The binder covers a surface of a Mycobacterium Immunity protein 63 domain-containing protein where charged strand residues lie beside a helix that runs from aspartates, through small side chains, to an arginine. Loops bearing more arginines border the site.

Target sequence: MVEDKTAHLQSEVNRIAALLNARPIQAGVVLKDDDRNVYIDDDGRYHYDYWERGRQRVDHVGDIDEALYWFACDIAFDIGGSYAARHRPRDQDPRILMWAKQYEVLNRVNPDWAARCVRETAELLRRWGKHDDVALLPNIPGRDG

The starting design is a helical minibinder of 63 residues: NIKEEFKEIIRKRRGDVAAEYSEEDVRALIDVLLDLGYDPGRLRRYLDDITAEELRQSIENLR

A model of the two together, with the target as the first chain:
Amino acid sequence: MVEDKTAHLQSEVNRIAALLNARPIQAGVVLKDDDRNVYIDDDGRYHYDYWERGRQRVDHVGDIDEALYWFACDIAFDIGGSYAARHRPRDQDPRILMWAKQYEVLNRVNPDWAARCVRETAELLRRWGKHDDVALLPNIPGRDG
Amino acid sequence: NIKEEFKEIIRKRRGDVAAEYSEEDVRALIDVLLDLGYDPGRLRRYLDDITAEELRQSIENLR
Repeated sequence: MVEDKTAHLQSEVNRIAALLNARPIQAGVVLKDDDRNVYIDDDGRYHYDYWERGRQRVDHVGDIDEALYWFACDIAFDIGGSYAARHRPRDQDPRILMWAKQYEVLNRVNPDWAARCVRETAELLRRWGKHDDVALLPNIPGRDG
Repeated sequence: NIKEEFKEIIRKRRGDVAAEYSEEDVRALIDVLLDLGYDPGRLRRYLDDITAEELRQSIENLR
């Protein structure tokens, strides 16, 4: 039943949020203002999406591990951003601290997810033509391609 | 203008803190958040999640 799977999904969201020292979100509820959602669709596919003012900005679809990965990355990104804003010296690119903190907190949840997040961020930067910015990410295997 | 949009969002959601600071001080915070890759949605979450004291500290650390 989708309800049984949603309860399991909620349990995993709660576990990850606790490891990140962050608030969980309610699984199976879709809110469309300024909201992150995690839910299972009628076809049994798992979603992590984000809505802004009635407009879906992001929709990650896959199995439960895929949805949880994106949830964890997004929460960890917010933690890293808040950390970098509070602790940045004026003469340092603040993304160094942000991405290092993101990586650090994701390692508490899943080291494979932490490494994946760095690699995917690096790939995105290269796709955007920001090759020099890749060096600002944590130096892990696969960062440089 | 993304900087004006950020300024309006901050004023609306955290006017309790933003009113204590000059436009230059608030601009410094906006510049850091933009350098970190924030969009308006992430800014709204940041403002909702941060305490008033943490926000004051963030602005003052950028002076």

At the outset, binder L36 rests against target G81, A84, P94, R95 and M98, while binder R42, R44 and R45 form salt bridges with the target's acidic residues. All structures and binding effects described here are predicted by computation, not measured in a laboratory. Each mutation is in the binder, and each mutant is compared with the baseline, the best design so far.

How does D39T, in a binder loop, compare with the starting design?

Prediction: It ranks far higher and becomes the baseline. Aspartate makes no steady target contact, whereas threonine hydrogen-bonds to target E52, and binder R44 now packs against target D34. A neutral hydroxyl probably suits this acidic neighbourhood better than a negative charge.

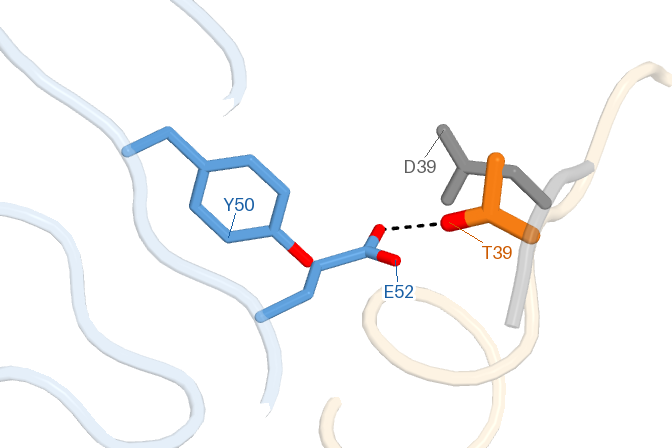
D39T, with the old side chain in gray, the new one in orange and target Y50 and E52 in blue. Throughout, dashed lines are the polar contacts of just the one model drawn; only those that persist from model to model count as bonds in the text.

What follows from S58T in helix 5?

Prediction: The mutant ranks higher, and T58 is carried forward. Both side chains pack against target A85, which binder V32 now also touches. Threonine's extra methyl group may fit this small hydrophobic spot more snugly.

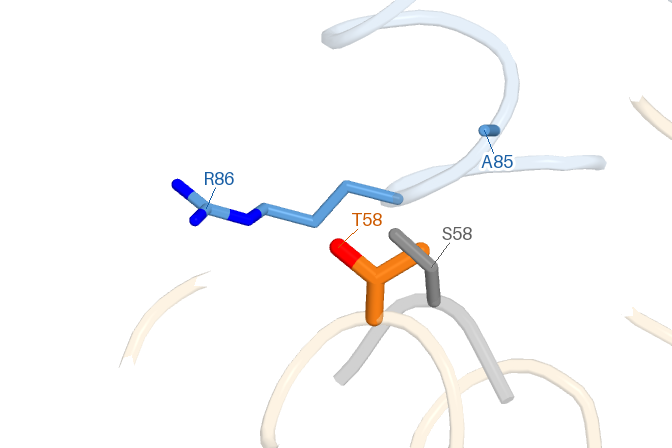
S58T beside target A85 and R86.

Where does R45L, in helix 4, place the design?

Prediction: About level with the baseline, so R45 stays. Arginine lies against target R36 despite their like charges, while leucine packs against target D34 and Y50. Binder R44 gains a salt bridge to target E52, but binder R13 comes near the positive target R53, so gains and costs may cancel.

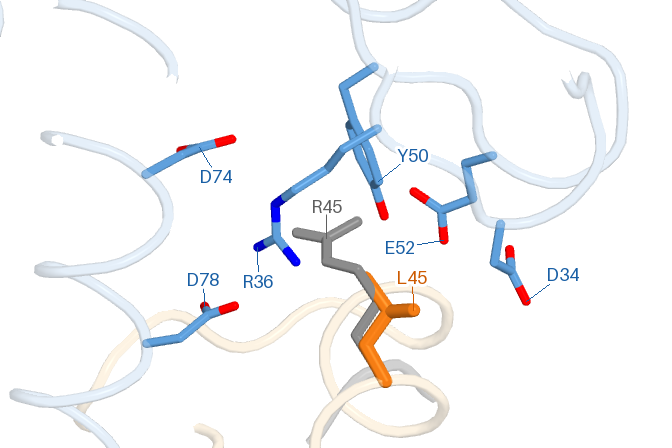
R45L among target D34, R36, Y50, E52, D74 and D78.

What happens with R42L in the same helix?

Prediction: It ranks far lower. Arginine forms salt bridges with target D74 and D78 and leans on F77. Leucine instead meets target D93, P94 and R95, and binder L36 leaves target G81. The shift suggests that R42 helps hold the binder in position.

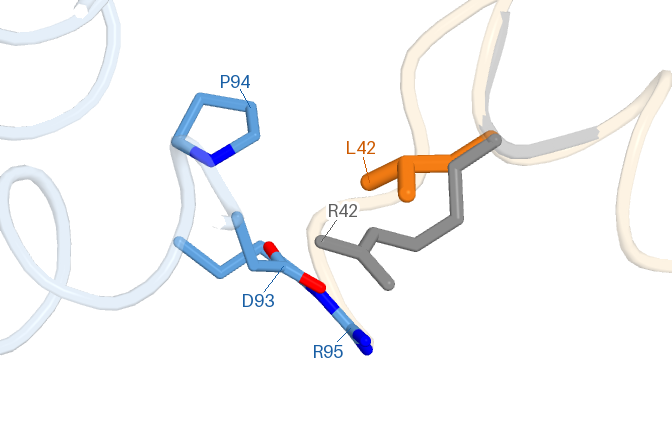
R42L near target D93, P94 and R95, with the old binder laid onto the new pose.

How does T58A fare?

Prediction: Alanine ranks far below threonine. It still touches target A85, but binder V32 and L36 lose that residue, and binder L62 loses target R88. New hydrogen bonds from binder R42 and R45 to target Y50 do not compensate. Alanine is probably too small to support the surrounding packing.

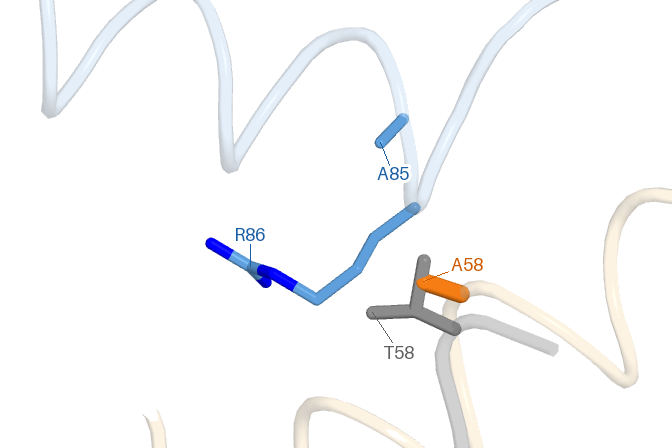
T58A beside target A85 and R86.

What is the effect of Q57E in helix 5?

Prediction: The ranking hardly moves, and Q57 is kept. Glutamine only grazes target R86, while glutamate forms a salt bridge with it. Binder L36 and L62 lose their packing on target A85 and R88, respectively, which may offset the new pairing.

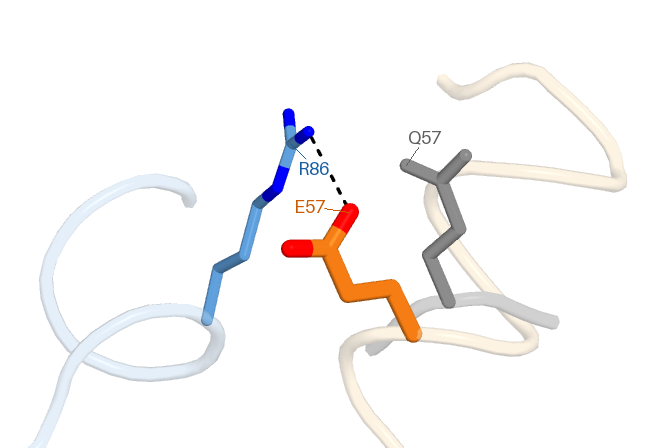
Q57E next to target R86.

How does D35S, in helix 3, compare?

Prediction: It ranks about the same and is not adopted. Aspartate brushes target R88, P94 and R95, and serine just the latter two, while binder L62 loses target R88. Position 35 appears peripheral in this baseline.

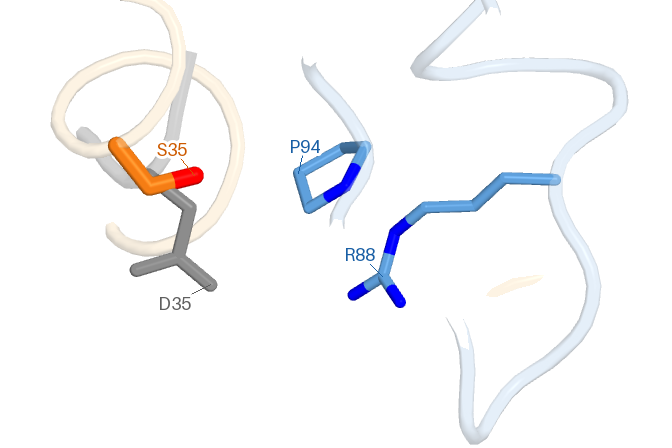
D35S near target R88 and P94.

What does R13K do in helix 1?

Prediction: The rank is essentially unchanged, so R13 remains. Arginine forms a salt bridge with target D34, whereas lysine keeps the charge but has no lasting target contact. That bridge therefore seems dispensable.

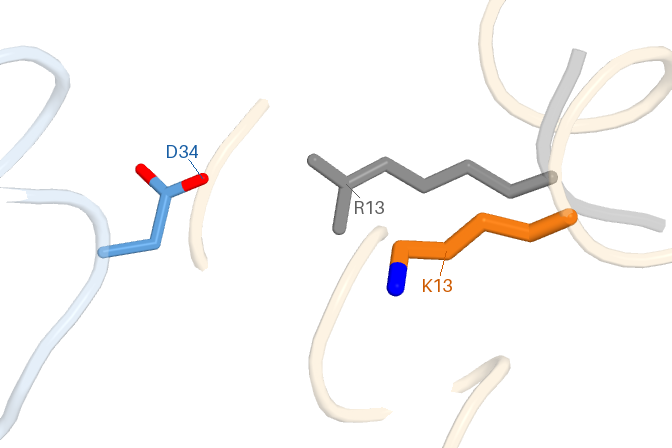
R13K shown with target D34.

And R13L at the same position?

Prediction: This mutant ranks far lower. It cannot be placed reliably on the target, so no contacts explain the result. Since lysine also gives up the bridge to target D34, the cause may instead be the loss of a positive, polar side chain.

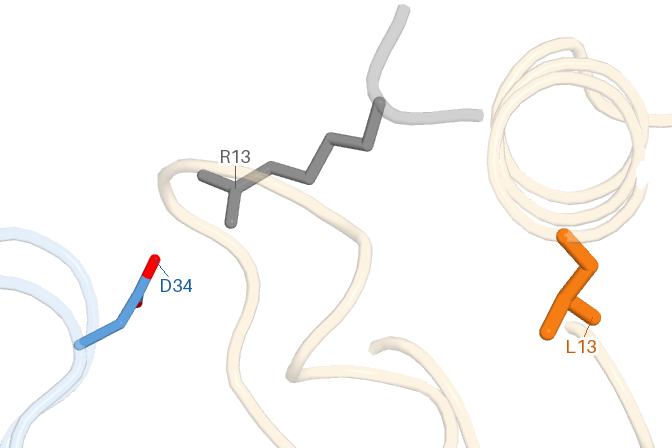
R13L laid onto the earlier design's pose, with target D34.

Where does V32M, in helix 3, land?

Prediction: Far lower than the baseline. Valine and methionine both pack against target A85, R88 and P94, so the contacts do not account for the drop. Possibly the longer, more flexible chain fits that space less well.

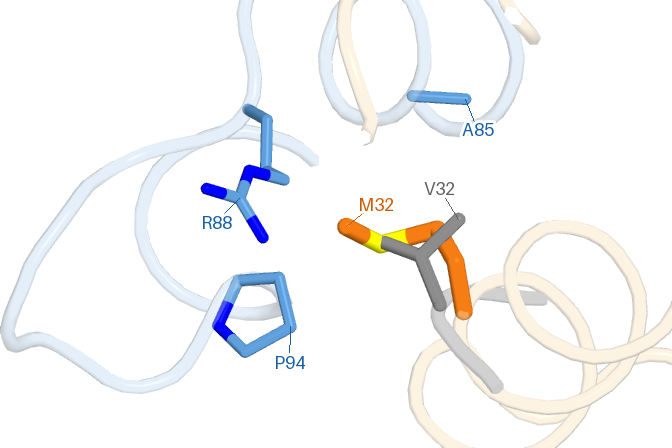
V32M among target A85, R88 and P94.

How does the design respond to R45Y?

Prediction: It ranks lower. Tyrosine keeps arginine's packing against target R36 without the like charge and also touches target D78, while binder Y38 reaches target F77. Leucine is tolerated here, so lost charge alone is an unlikely cause. A rigid ring may sit poorly beside the aspartate.

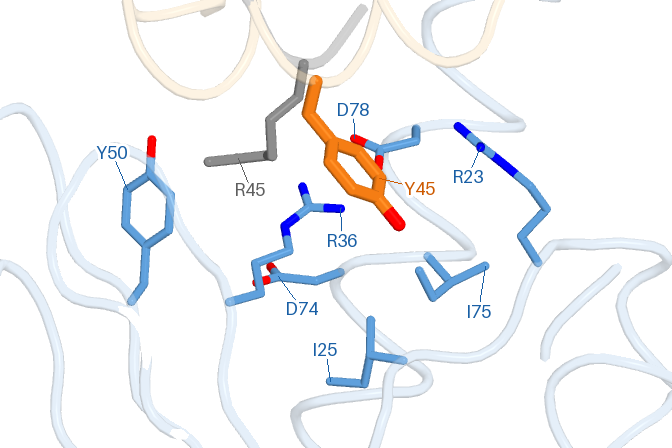
R45Y with surrounding target residues, including R23, R36, Y50, D74 and D78.

What comes of T58W?

Prediction: Tryptophan ranks far lower. Like threonine it contacts target A85, but binder V32 loses target A85 and R88, and binder L36 also loses target A85. The bulky ring plausibly holds helix 3 away from this patch.

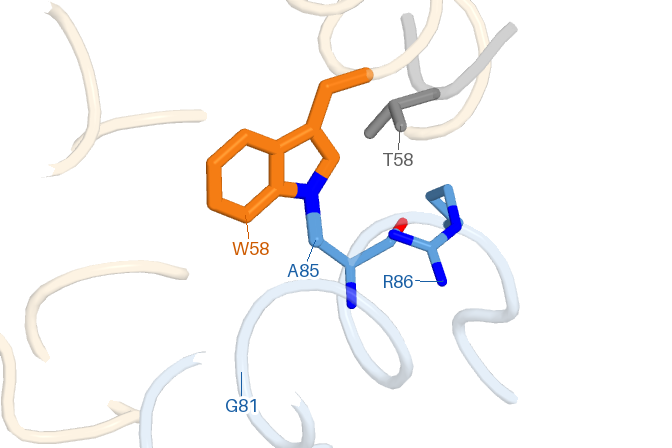
T58W beside target G81, A85 and R86.

How does the charge reversal E54R, in helix 5, rank?

Prediction: Roughly even with the baseline, which keeps E54. Glutamate only skims target R86, whereas arginine packs against it, and the backbone of binder L62 gains a hydrogen bond to target R90. Repulsion between the arginines may cancel the added contact.

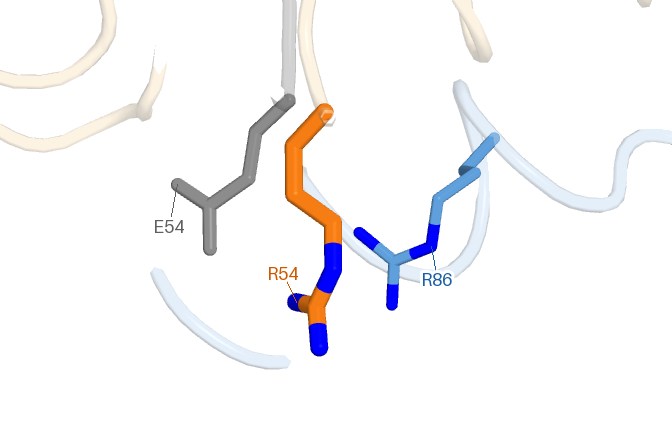
E54R next to target R86.

What is the outcome of D49Q in helix 4?

Prediction: There is no clear change in rank, and D49 stays. Aspartate pairs with target R23 but lies near the negative target D78, and glutamine scarcely reaches either. An attraction and a repulsion vanish together, perhaps balancing out, although binder V32, L36 and L62 also lose packing around target A85 and R88.

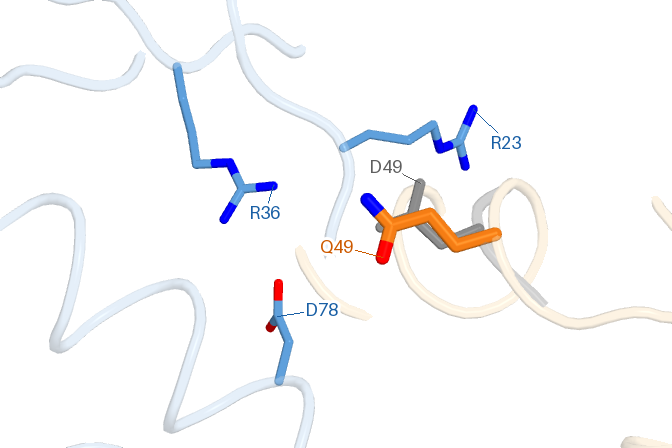
D49Q near target R23, R36 and D78.

How does P40L, at the start of helix 4, fare?

Prediction: It ranks higher and becomes the baseline. Proline has no steady target contact, while leucine packs against target D34 and R53. Binder R45 now lies against target R23, despite their like charges, and hydrogen-bonds to its backbone. These gains apparently outweigh the packing that binder V32 loses with target A85 and R88, and binder L36 with target A85.

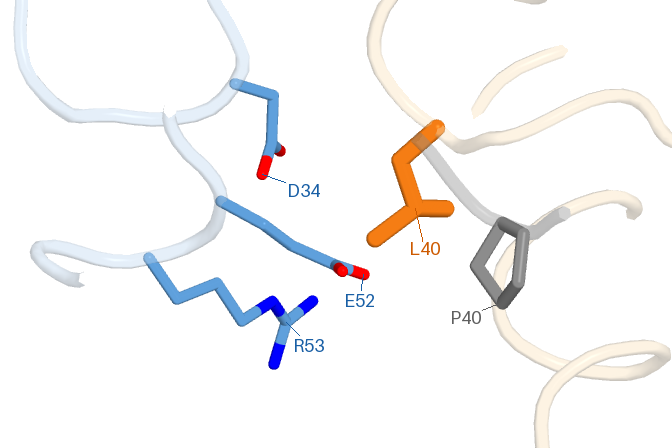
P40L beside target D34, E52 and R53.

What does R42Y do to this baseline?

Prediction: The mutant ranks far lower. Tyrosine still packs against target F77, hydrogen-bonds to D74 and adds packing with R36, but arginine's salt bridges to target D74 and D78 are gone. Binder R45 loses its hold on target R23, though binder V32 and D35 gain contacts around target R88. As with leucine, the missing positive charge is the likely cost.

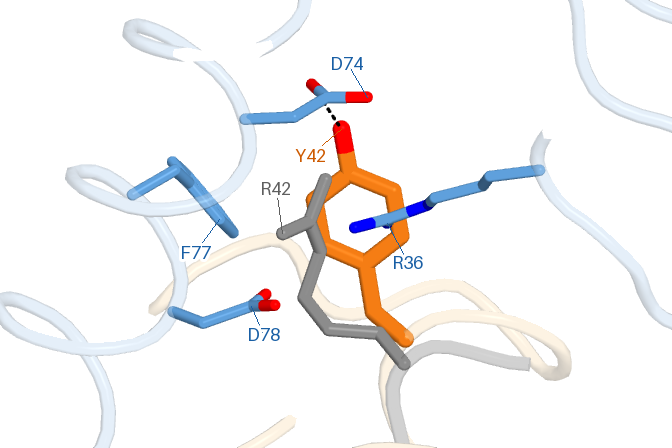
R42Y among target R36, D74, F77 and D78.

The best design overall is D39T/P40L/S58T, which ranks far higher than the start and has a confidently predicted interface.

Final sequence: NIKEEFKEIIRKRRGDVAAEYSEEDVRALIDVLLDLGYTLGRLRRYLDDITAEELRQTIENLR

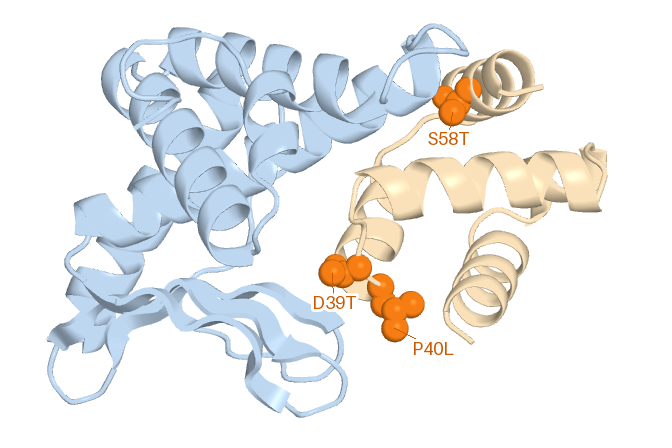
The final complex, with the target in pale blue, the binder in pale orange and the side chains of D39T/P40L/S58T as orange spheres.

Against this target, the predictions favor arginines facing the acidic patch: above all binder R42, which pairs with target D74 and D78, supported by binder R44 at target D34 and binder R45 at target D78. Nearby, they favor leucine at binder position 40 and a neutral threonine at 39, which hydrogen-bonds to target Y50 in the final complex. Binder L36, Y38 and Y46 cover the small residues around target G81 and S82. Compact, branched side chains do best at binder positions 58, against target A85, and 32, against target P94.

The predictions disfavor replacing binder R42 with leucine or tyrosine, and placing aspartate at 39, alanine or tryptophan at 58, methionine at 32, tyrosine at 45 or leucine at 13. Binder positions 35, 49, 54 and 57 tolerate the polar substitutions tried, but even an added salt bridge to target R86 brings no clear gain in predicted binding.